# A nanobody against Death-on-curing protein, side chain by side chain

The starting design was a 120-residue nanobody, modelled with its CDR2 and CDR3 loops and part of its framework against the Death-on-curing protein from Paenibacillaceae.

Target: MKIIYLTRKQIVQLHDYALSQDGGLDGIKEPGYLDLIAEKPYTTLFNEEQYPGLFLKAAIYMEGLATAHAFNDANKRTALFVMLTFMSINGYSIDADADDLFEVTILVATNRWNRTQLARWIEEHARLS

Starting nanobody: EVQLVESGGGLVQPGGSLRLSCAASGFTISGYSMAWFRQAPGKEREFVAESLVPWLQLYGASVVGRFTMSRDDSKNTVYLQMNSLRAEDTAVYYCAANPLKYYGRPFRYWGQGTLVTVSS

Predicted starting complex, target first:
């Protein structure tokens, strides 16, 4: 089963979209971390995937963007949009309302949820498109 | 009543090109994410392309570099330019729409589809 990954460029485009919706200071604060976030979901060691499964990979994107401050502004909004987009291009929608999405984003950004808890939540709300 | 009406499907040879249109009525696409999906016989529906706004389009891996999605909000219409067509592109192509405030949720509105056949 082939997973479609997001590129650094696509992550920046989703950040631009987040800024267009709610404003904020443009720009990349930590450009090197964007490369790491983009590559992390398909990282292998000794020919084994380190983060197997669609939902864990989605959680890796969202956790990385929500906590690392790679951008000057809109890191939480970007984290959410990247997770939703990664799921969408892989054939899943997320069945949750805006309040639930916001709450999950805050739980991740404040380190109250780890990536395993986030991945479980994503799996529970994922629906085939 | 919300409607999405696809057109432009047909028979085309491998390597050829085809342009699909999806005309929307009953809503204004400027507030919506617009998407193309396809379904070949006996297969699951597959994501093809999505346009959130005129400057942001996303593509499925099987079509990236060959297909280009565009939208014309003034005509309430989206397009899918399909180039370098292959036999595996044979499918019914569906237009779909979702309000941007529900981005990421299941697409609410679907067209009836238009058949694209790629055959020598």
């Amino acid at each position: 089963m082939k997973i479609i990954y997001l590129t650094r460029k696509q992550i920046v485009q989703l950040h631009d979209y987040a800024l267009s919706q709610d404003g904020g200071l443009d720009g990349i604060k930590e450009p090197g971390y964007l490369d790491l976030i983009a590559e992390k979901p398909y990282t292998t060691l000794f020919n084994e995937e380190q983060y197997p499964g669609l939902f864990l990979k989605a959680a890796i994107y969202m956790e990385g963007l929500a906590t690392a401050h790679a951008f000057n502004d809109a890191n939480k909004r970007t984290a959410l949009f990247v997770m939703l987009t990664f799921m969408s291009i892989n054939g899943y929608s997320i069945d949750a309302d805006a309040d639930d999405l916001f709450e999950v984003t805050i739980l991740v950004a404040t380190n109250r949820w780890n990536r395993t808890q986030l991945a479980r939540w994503i799996e529970e709300h994922a629906r085939l498109s | 009543e919300v409607q999405l009406v696809e057109s432009g499907g047909g028979l085309v040879q491998p390597g050829g090109s085809l342009r699909l249109s999806c005309a929307a009525s009953g809503f204004t696409i400027s507030g919506y994410s617009m998407a193309w999906f396809r379904q070949a016989p006996g297969k699951e529906r597959e994501f093809v392309a999505e346009s959130l706004v005129p400057w942001l389009q996303l593509y499925g891996a099987s079509v990236v570099g060959r297909f280009t999605m565009s939208r014309d909000d003034s005509k309430n219409t989206v397009y899918l330019q399909m180039n370098s067509l292959r036999a595996e592109d044979t499918a019914v192509y569906y237009c779909a729409a979702n309000p941007l405030k529900y981005y990421g949720r299941p697409f609410r509105y679907w067209g009836q589809g238009t058949l694209v056949t790629v055959s020598s």

In sequential numbering (not an antibody scheme), CDR2 residues Leu52, Val53 and Leu56 gathered around target Tyr17, on a helix, while Glu50 hydrogen-bonded to target Ser88. In CDR3, Tyr103 lay against target Leu84 and Thr85, and Gly104 made a backbone hydrogen bond with Ile94 on a target strand. All structures here were computed, and every statement about binding rests on a prediction of the interface rather than a measurement. Each candidate was made from, and compared with, the best design so far, called the parent.

## Contacts with the target's helices

The first candidate changed Leu56 to Arg, replacing a side chain that rested against target Gln13 and Tyr17. Predicted binding was weaker, and the parent stayed. No reliable pose emerged, but a long, charged side chain was probably a poor substitute for leucine's compact nonpolar surface.

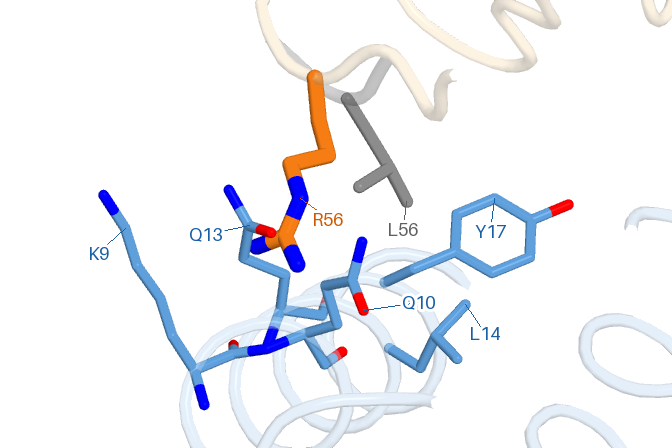
Leu56 to Arg, overlaid on the parent's pose, with the old side chain gray, the new one orange, and target residues including Gln13, Leu14 and Tyr17 blue. Only one of the repeated predictions is pictured each time, with dashes for its possible hydrogen bonds; the text counts only contacts that most of the models share.

Tyr103 to Ser altered the residue that touched target Leu84 and hydrogen-bonded to Thr85. The modelled interface deteriorated, and the mutation was dropped. The candidate could not be placed with confidence. Serine has a hydroxyl too, but presumably lacked the ring's reach and bulk.

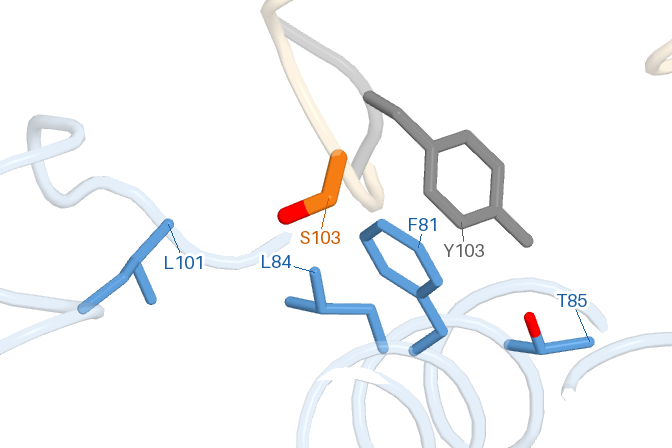
Tyr103 to Ser, overlaid on the parent's pose, near target Phe81, Leu84 and Thr85.

Leu100 to His changed a CDR3 residue that only grazed target Tyr17. This candidate was predicted to bind far more tightly and became the parent. His100 hydrogen-bonded to Tyr17 and lay against both it and target Gln21. The gain likely came from a ring that offers a flat surface and a polar nitrogen together, a good match for tyrosine.

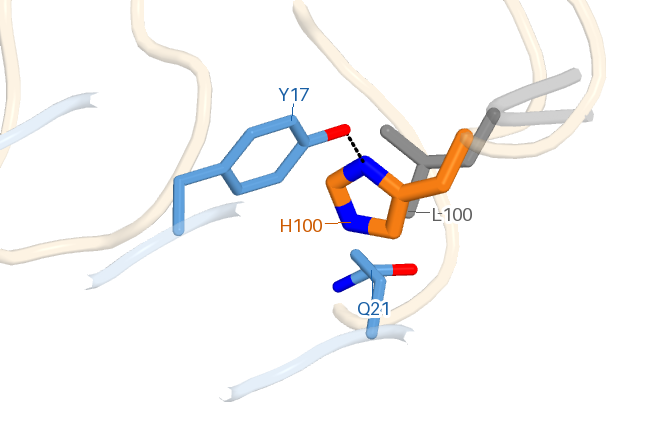
Leu100 to His beside target Tyr17 and Gln21.

## The target's strand and the helical surface beside it

One candidate combined Leu52 to Thr with Pro106 to Phe. The leucine had contacted target Tyr17, and the CDR3 proline had met target Ser93. The modelled interaction got much weaker, so neither was kept. There was no dependable pose. Threonine may have covered Tyr17 less well, or losing proline may have loosened the loop, but the two effects could not be separated.

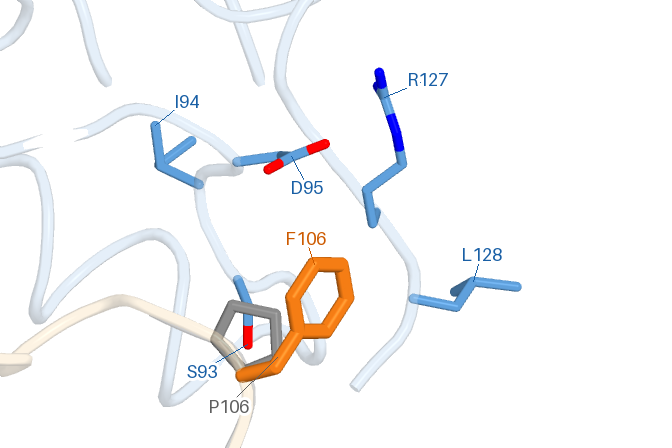
Pro106 to Phe near target Ser93, Ile94 and Asp95.

Next came Arg105 to Met in CDR3, where the arginine hydrogen-bonded to the backbone of target Ala96 and leaned on Asp97. The mutation was predicted to impair binding and was set aside. Methionine still touched Asp97, but gave up the hydrogen bond and the positive charge, which plausibly accounted for the cost.

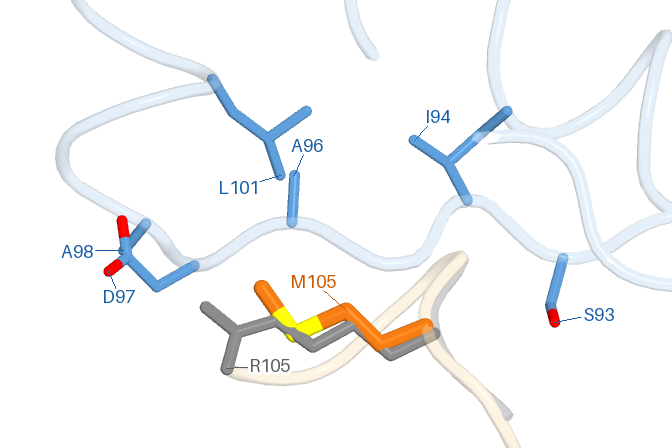
Arg105 to Met near target Ala96, Asp97 and Ala98.

Tyr103 to Met replaced a ring that, in this parent, touched target Phe81, Leu84 and Thr85 and hydrogen-bonded to the threonine. Predicted binding was far weaker, leaving the parent in place. No convincing pose was found; a flexible nonpolar chain apparently could not stand in for the rigid ring and its hydroxyl.

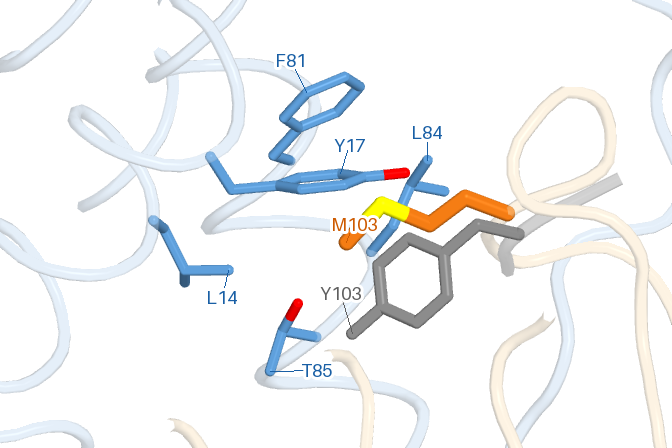
Tyr103 to Met among target Tyr17, Phe81, Leu84 and Thr85.

Tyr103 to Leu put a branched side chain where tyrosine met those same three residues. The modelled interface deteriorated sharply, and tyrosine stayed. The binding geometry was uncertain, though leucine's shorter reach and inability to hydrogen-bond through its side chain were likely handicaps.

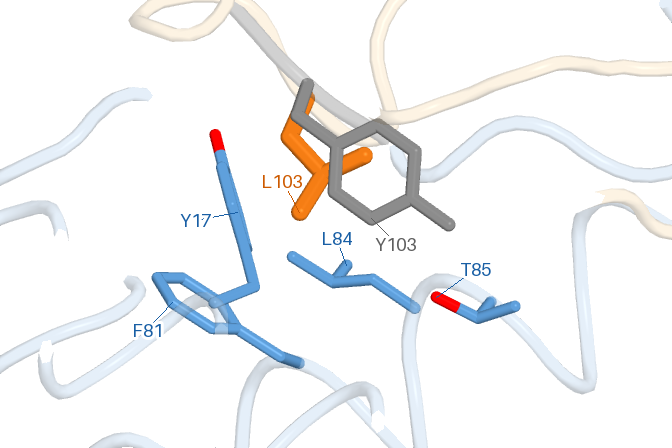
Tyr103 to Leu with target Tyr17, Phe81, Leu84 and Thr85.

Arg105 to Asp reversed the charge of the residue touching target Ala96 and Asp97. This candidate was predicted to bind much more weakly and was discarded. It gave no trustworthy pose, but repulsion from Asp97 would explain why aspartate fared worse than neutral methionine.

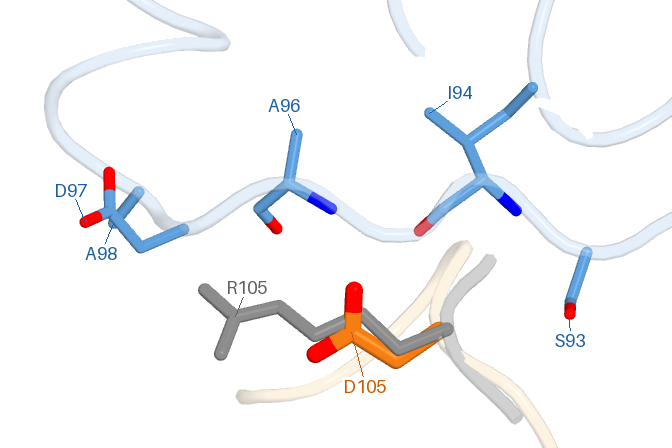
Arg105 to Asp, overlaid on the parent's pose, near target Ala96, Asp97 and Ala98.

Tyr103 to Phe removed only the hydroxyl from the residue hydrogen-bonded to target Thr85. The modelled interaction got weaker, and the parent was retained. Phenylalanine preserved the contacts with target Phe81, Leu84 and Thr85 but lost the hydrogen bond. The loss was smaller than with methionine or leucine, suggesting that ring and hydroxyl each contributed.

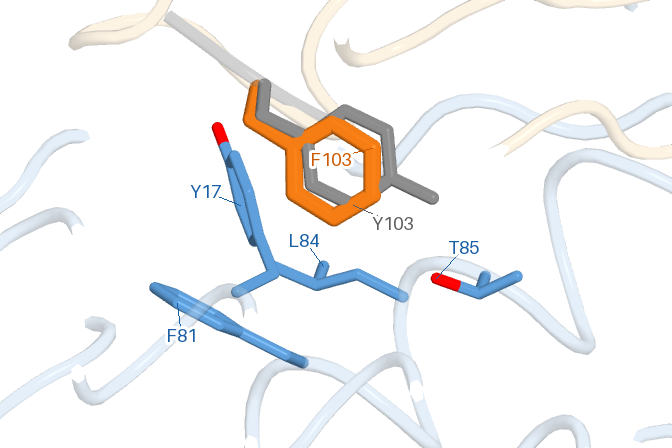
Tyr103 to Phe beside target Phe81, Leu84 and Thr85.

## Around target Tyr17

His100 to Lys exchanged the ring that hydrogen-bonded to target Tyr17 and touched Gln21 for a flexible, charged chain. Predicted binding was much weaker, so histidine remained. Lysine only brushed Tyr17, with neither the hydrogen bond nor the Gln21 contact. Polarity without the ring's shape seemed insufficient.

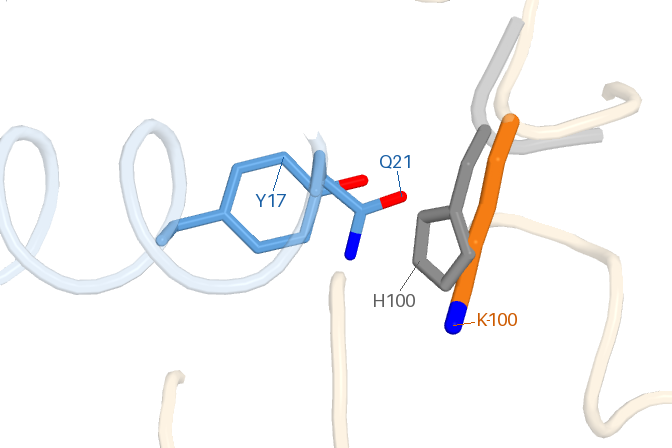
His100 to Lys beside target Tyr17 and Gln21.

Val53 to Met lengthened a CDR2 side chain that sat against target Tyr17. The modelled interface improved, and this candidate became the parent. Met53 had the same partner, so the contacts alone did not explain the gain. Its longer, pliable chain may have fitted the ring more closely.

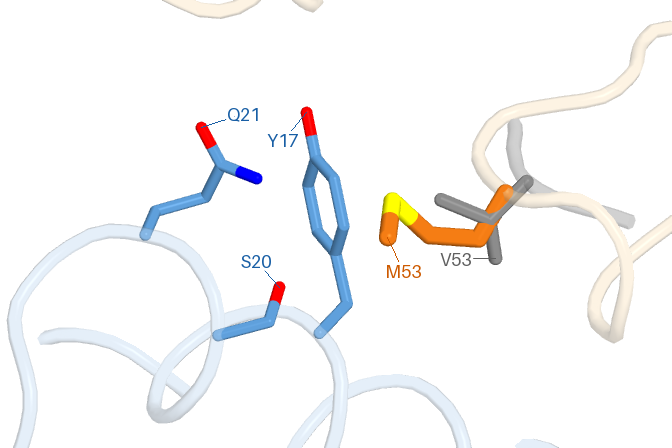
Val53 to Met near target Tyr17, Ser20 and Gln21.

Pro99 to Asp came together with His100 to Leu in CDR3. The proline had no consistent target contact, while the histidine engaged target Tyr17 and Gln21. The pair was predicted to impair binding severely and was rejected. No reliable pose was available. Undoing the earlier histidine gain probably mattered, although the aspartate's share remained unknown.

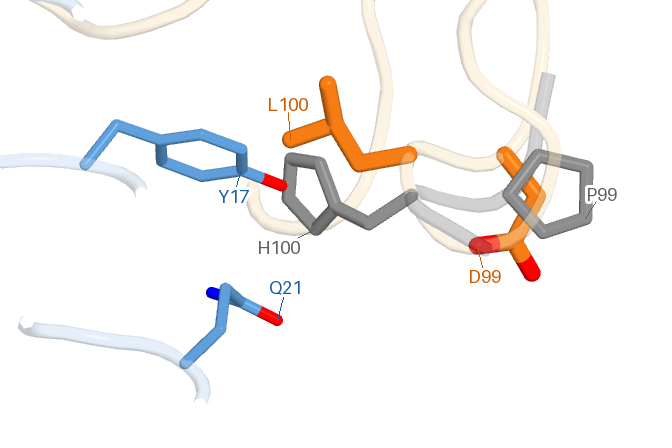
Pro99 to Asp and His100 to Leu, with target Tyr17 and Gln21.

## Around target Asp97

Another candidate paired Ser33 to Ala with Arg105 to Met. The CDR1 serine made no lasting target contact; the arginine bonded to the backbone of target Ala96 and touched Asp97. Predicted binding was stronger, and both mutations passed into the new parent.

Ala33 also lacked a steady partner, while Met105 lay against target Asp97 and Ala98. Elsewhere, binder Leu58 gained contact with target Gln10, and binder Tyr103 lost contact with target Tyr17 and Leu84. Since Met105 alone had been unfavorable in an earlier parent, its effect may have depended on context. Ala33 could have adjusted the loops, but it was never tested alone, and Met53 had also arrived in between.

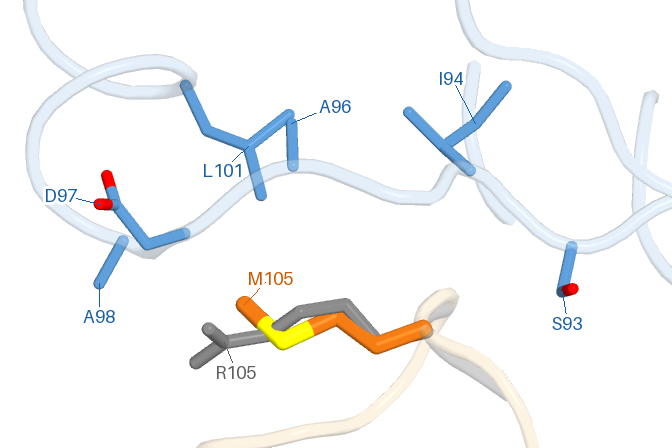
Arg105 to Met with target Ala96, Asp97, Ala98 and Leu101.

## The helices at target Gln13 and Thr85

Leu56 to Ile moved the branch point of a side chain that now touched target Gln13 and Leu14. The candidate was predicted to bind more weakly, so leucine stayed. Ile56 reached Gln13 but not Leu14. Neighboring binder Trp55 lost its packing against target Gln13, Asp16 and Tyr17, although binder Tyr103 regained Tyr17. Branching closer to the backbone may have disturbed the seating of CDR2.

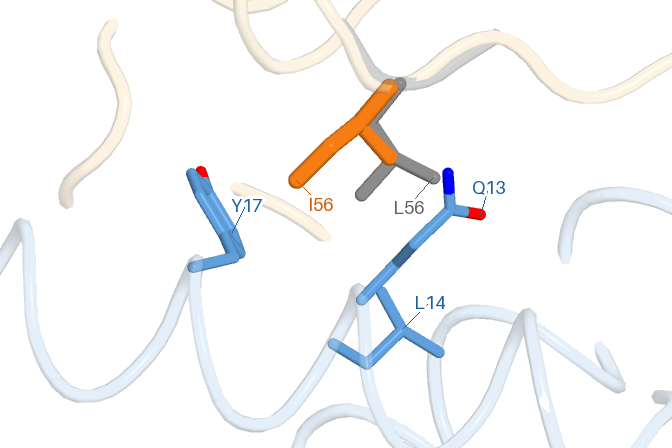
Leu56 to Ile beside target Gln13, Leu14 and Tyr17.

Tyr103 to Ile replaced a residue that still touched and hydrogen-bonded to target Thr85. The modelled interaction got far weaker, and the parent stood. The pose was unresolved, but the result fitted the inference that this site favored an aromatic ring carrying a hydroxyl.

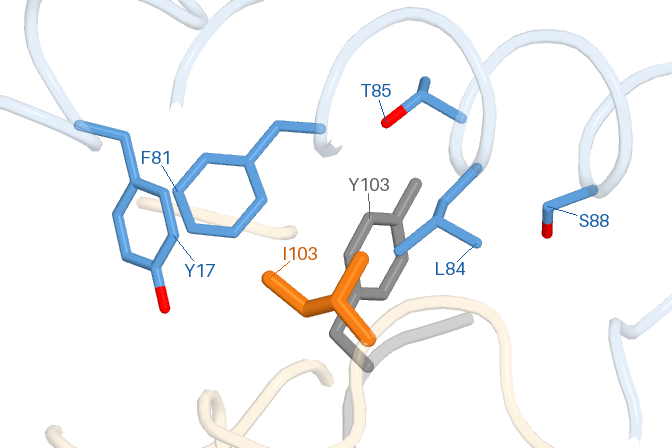
Tyr103 to Ile near target Phe81, Leu84, Thr85 and Ser88.

## The whole interface

The best design carried Ser33 to Ala, Val53 to Met, Leu100 to His and Arg105 to Met. Its interface was modelled with confidence, and its predicted binding was far stronger than the starting design's.

Final nanobody: EVQLVESGGGLVQPGGSLRLSCAASGFTISGYAMAWFRQAPGKEREFVAESLMPWLQLYGASVVGRFTMSRDDSKNTVYLQMNSLRAEDTAVYYCAANPHKYYGMPFRYWGQGTLVTVSS

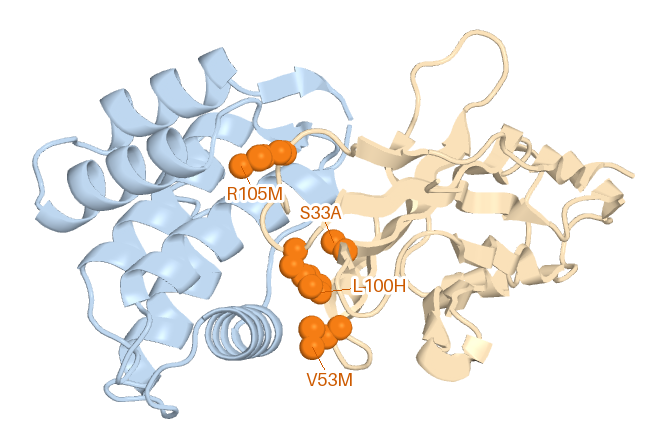
The final complex, with the target pale blue, the binder pale orange, and side chains that differ from the start as orange spheres.

The predictions favored a binder that surrounded target Tyr17, with a hydrogen-bonding histidine at 100 and nonpolar Leu52 and Met53. They also favored tyrosine at 103, bonded to target Thr85, over every replacement tried, and leucine at 56 beside Trp55 on the helix bearing target Gln13. Binder Glu50 and Gly104 hydrogen-bonded to target Ser88 and Ile94, and binder Phe47 and Leu58 covered target Ile89, though these positions were never varied.

Position 105 accommodated arginine or, alongside Ala33 and Met53, methionine. The predictions argued against aspartate there, small or aliphatic residues at 103, leucine or lysine at 100, arginine or isoleucine at 56, and the pairing of Thr52 with Phe106.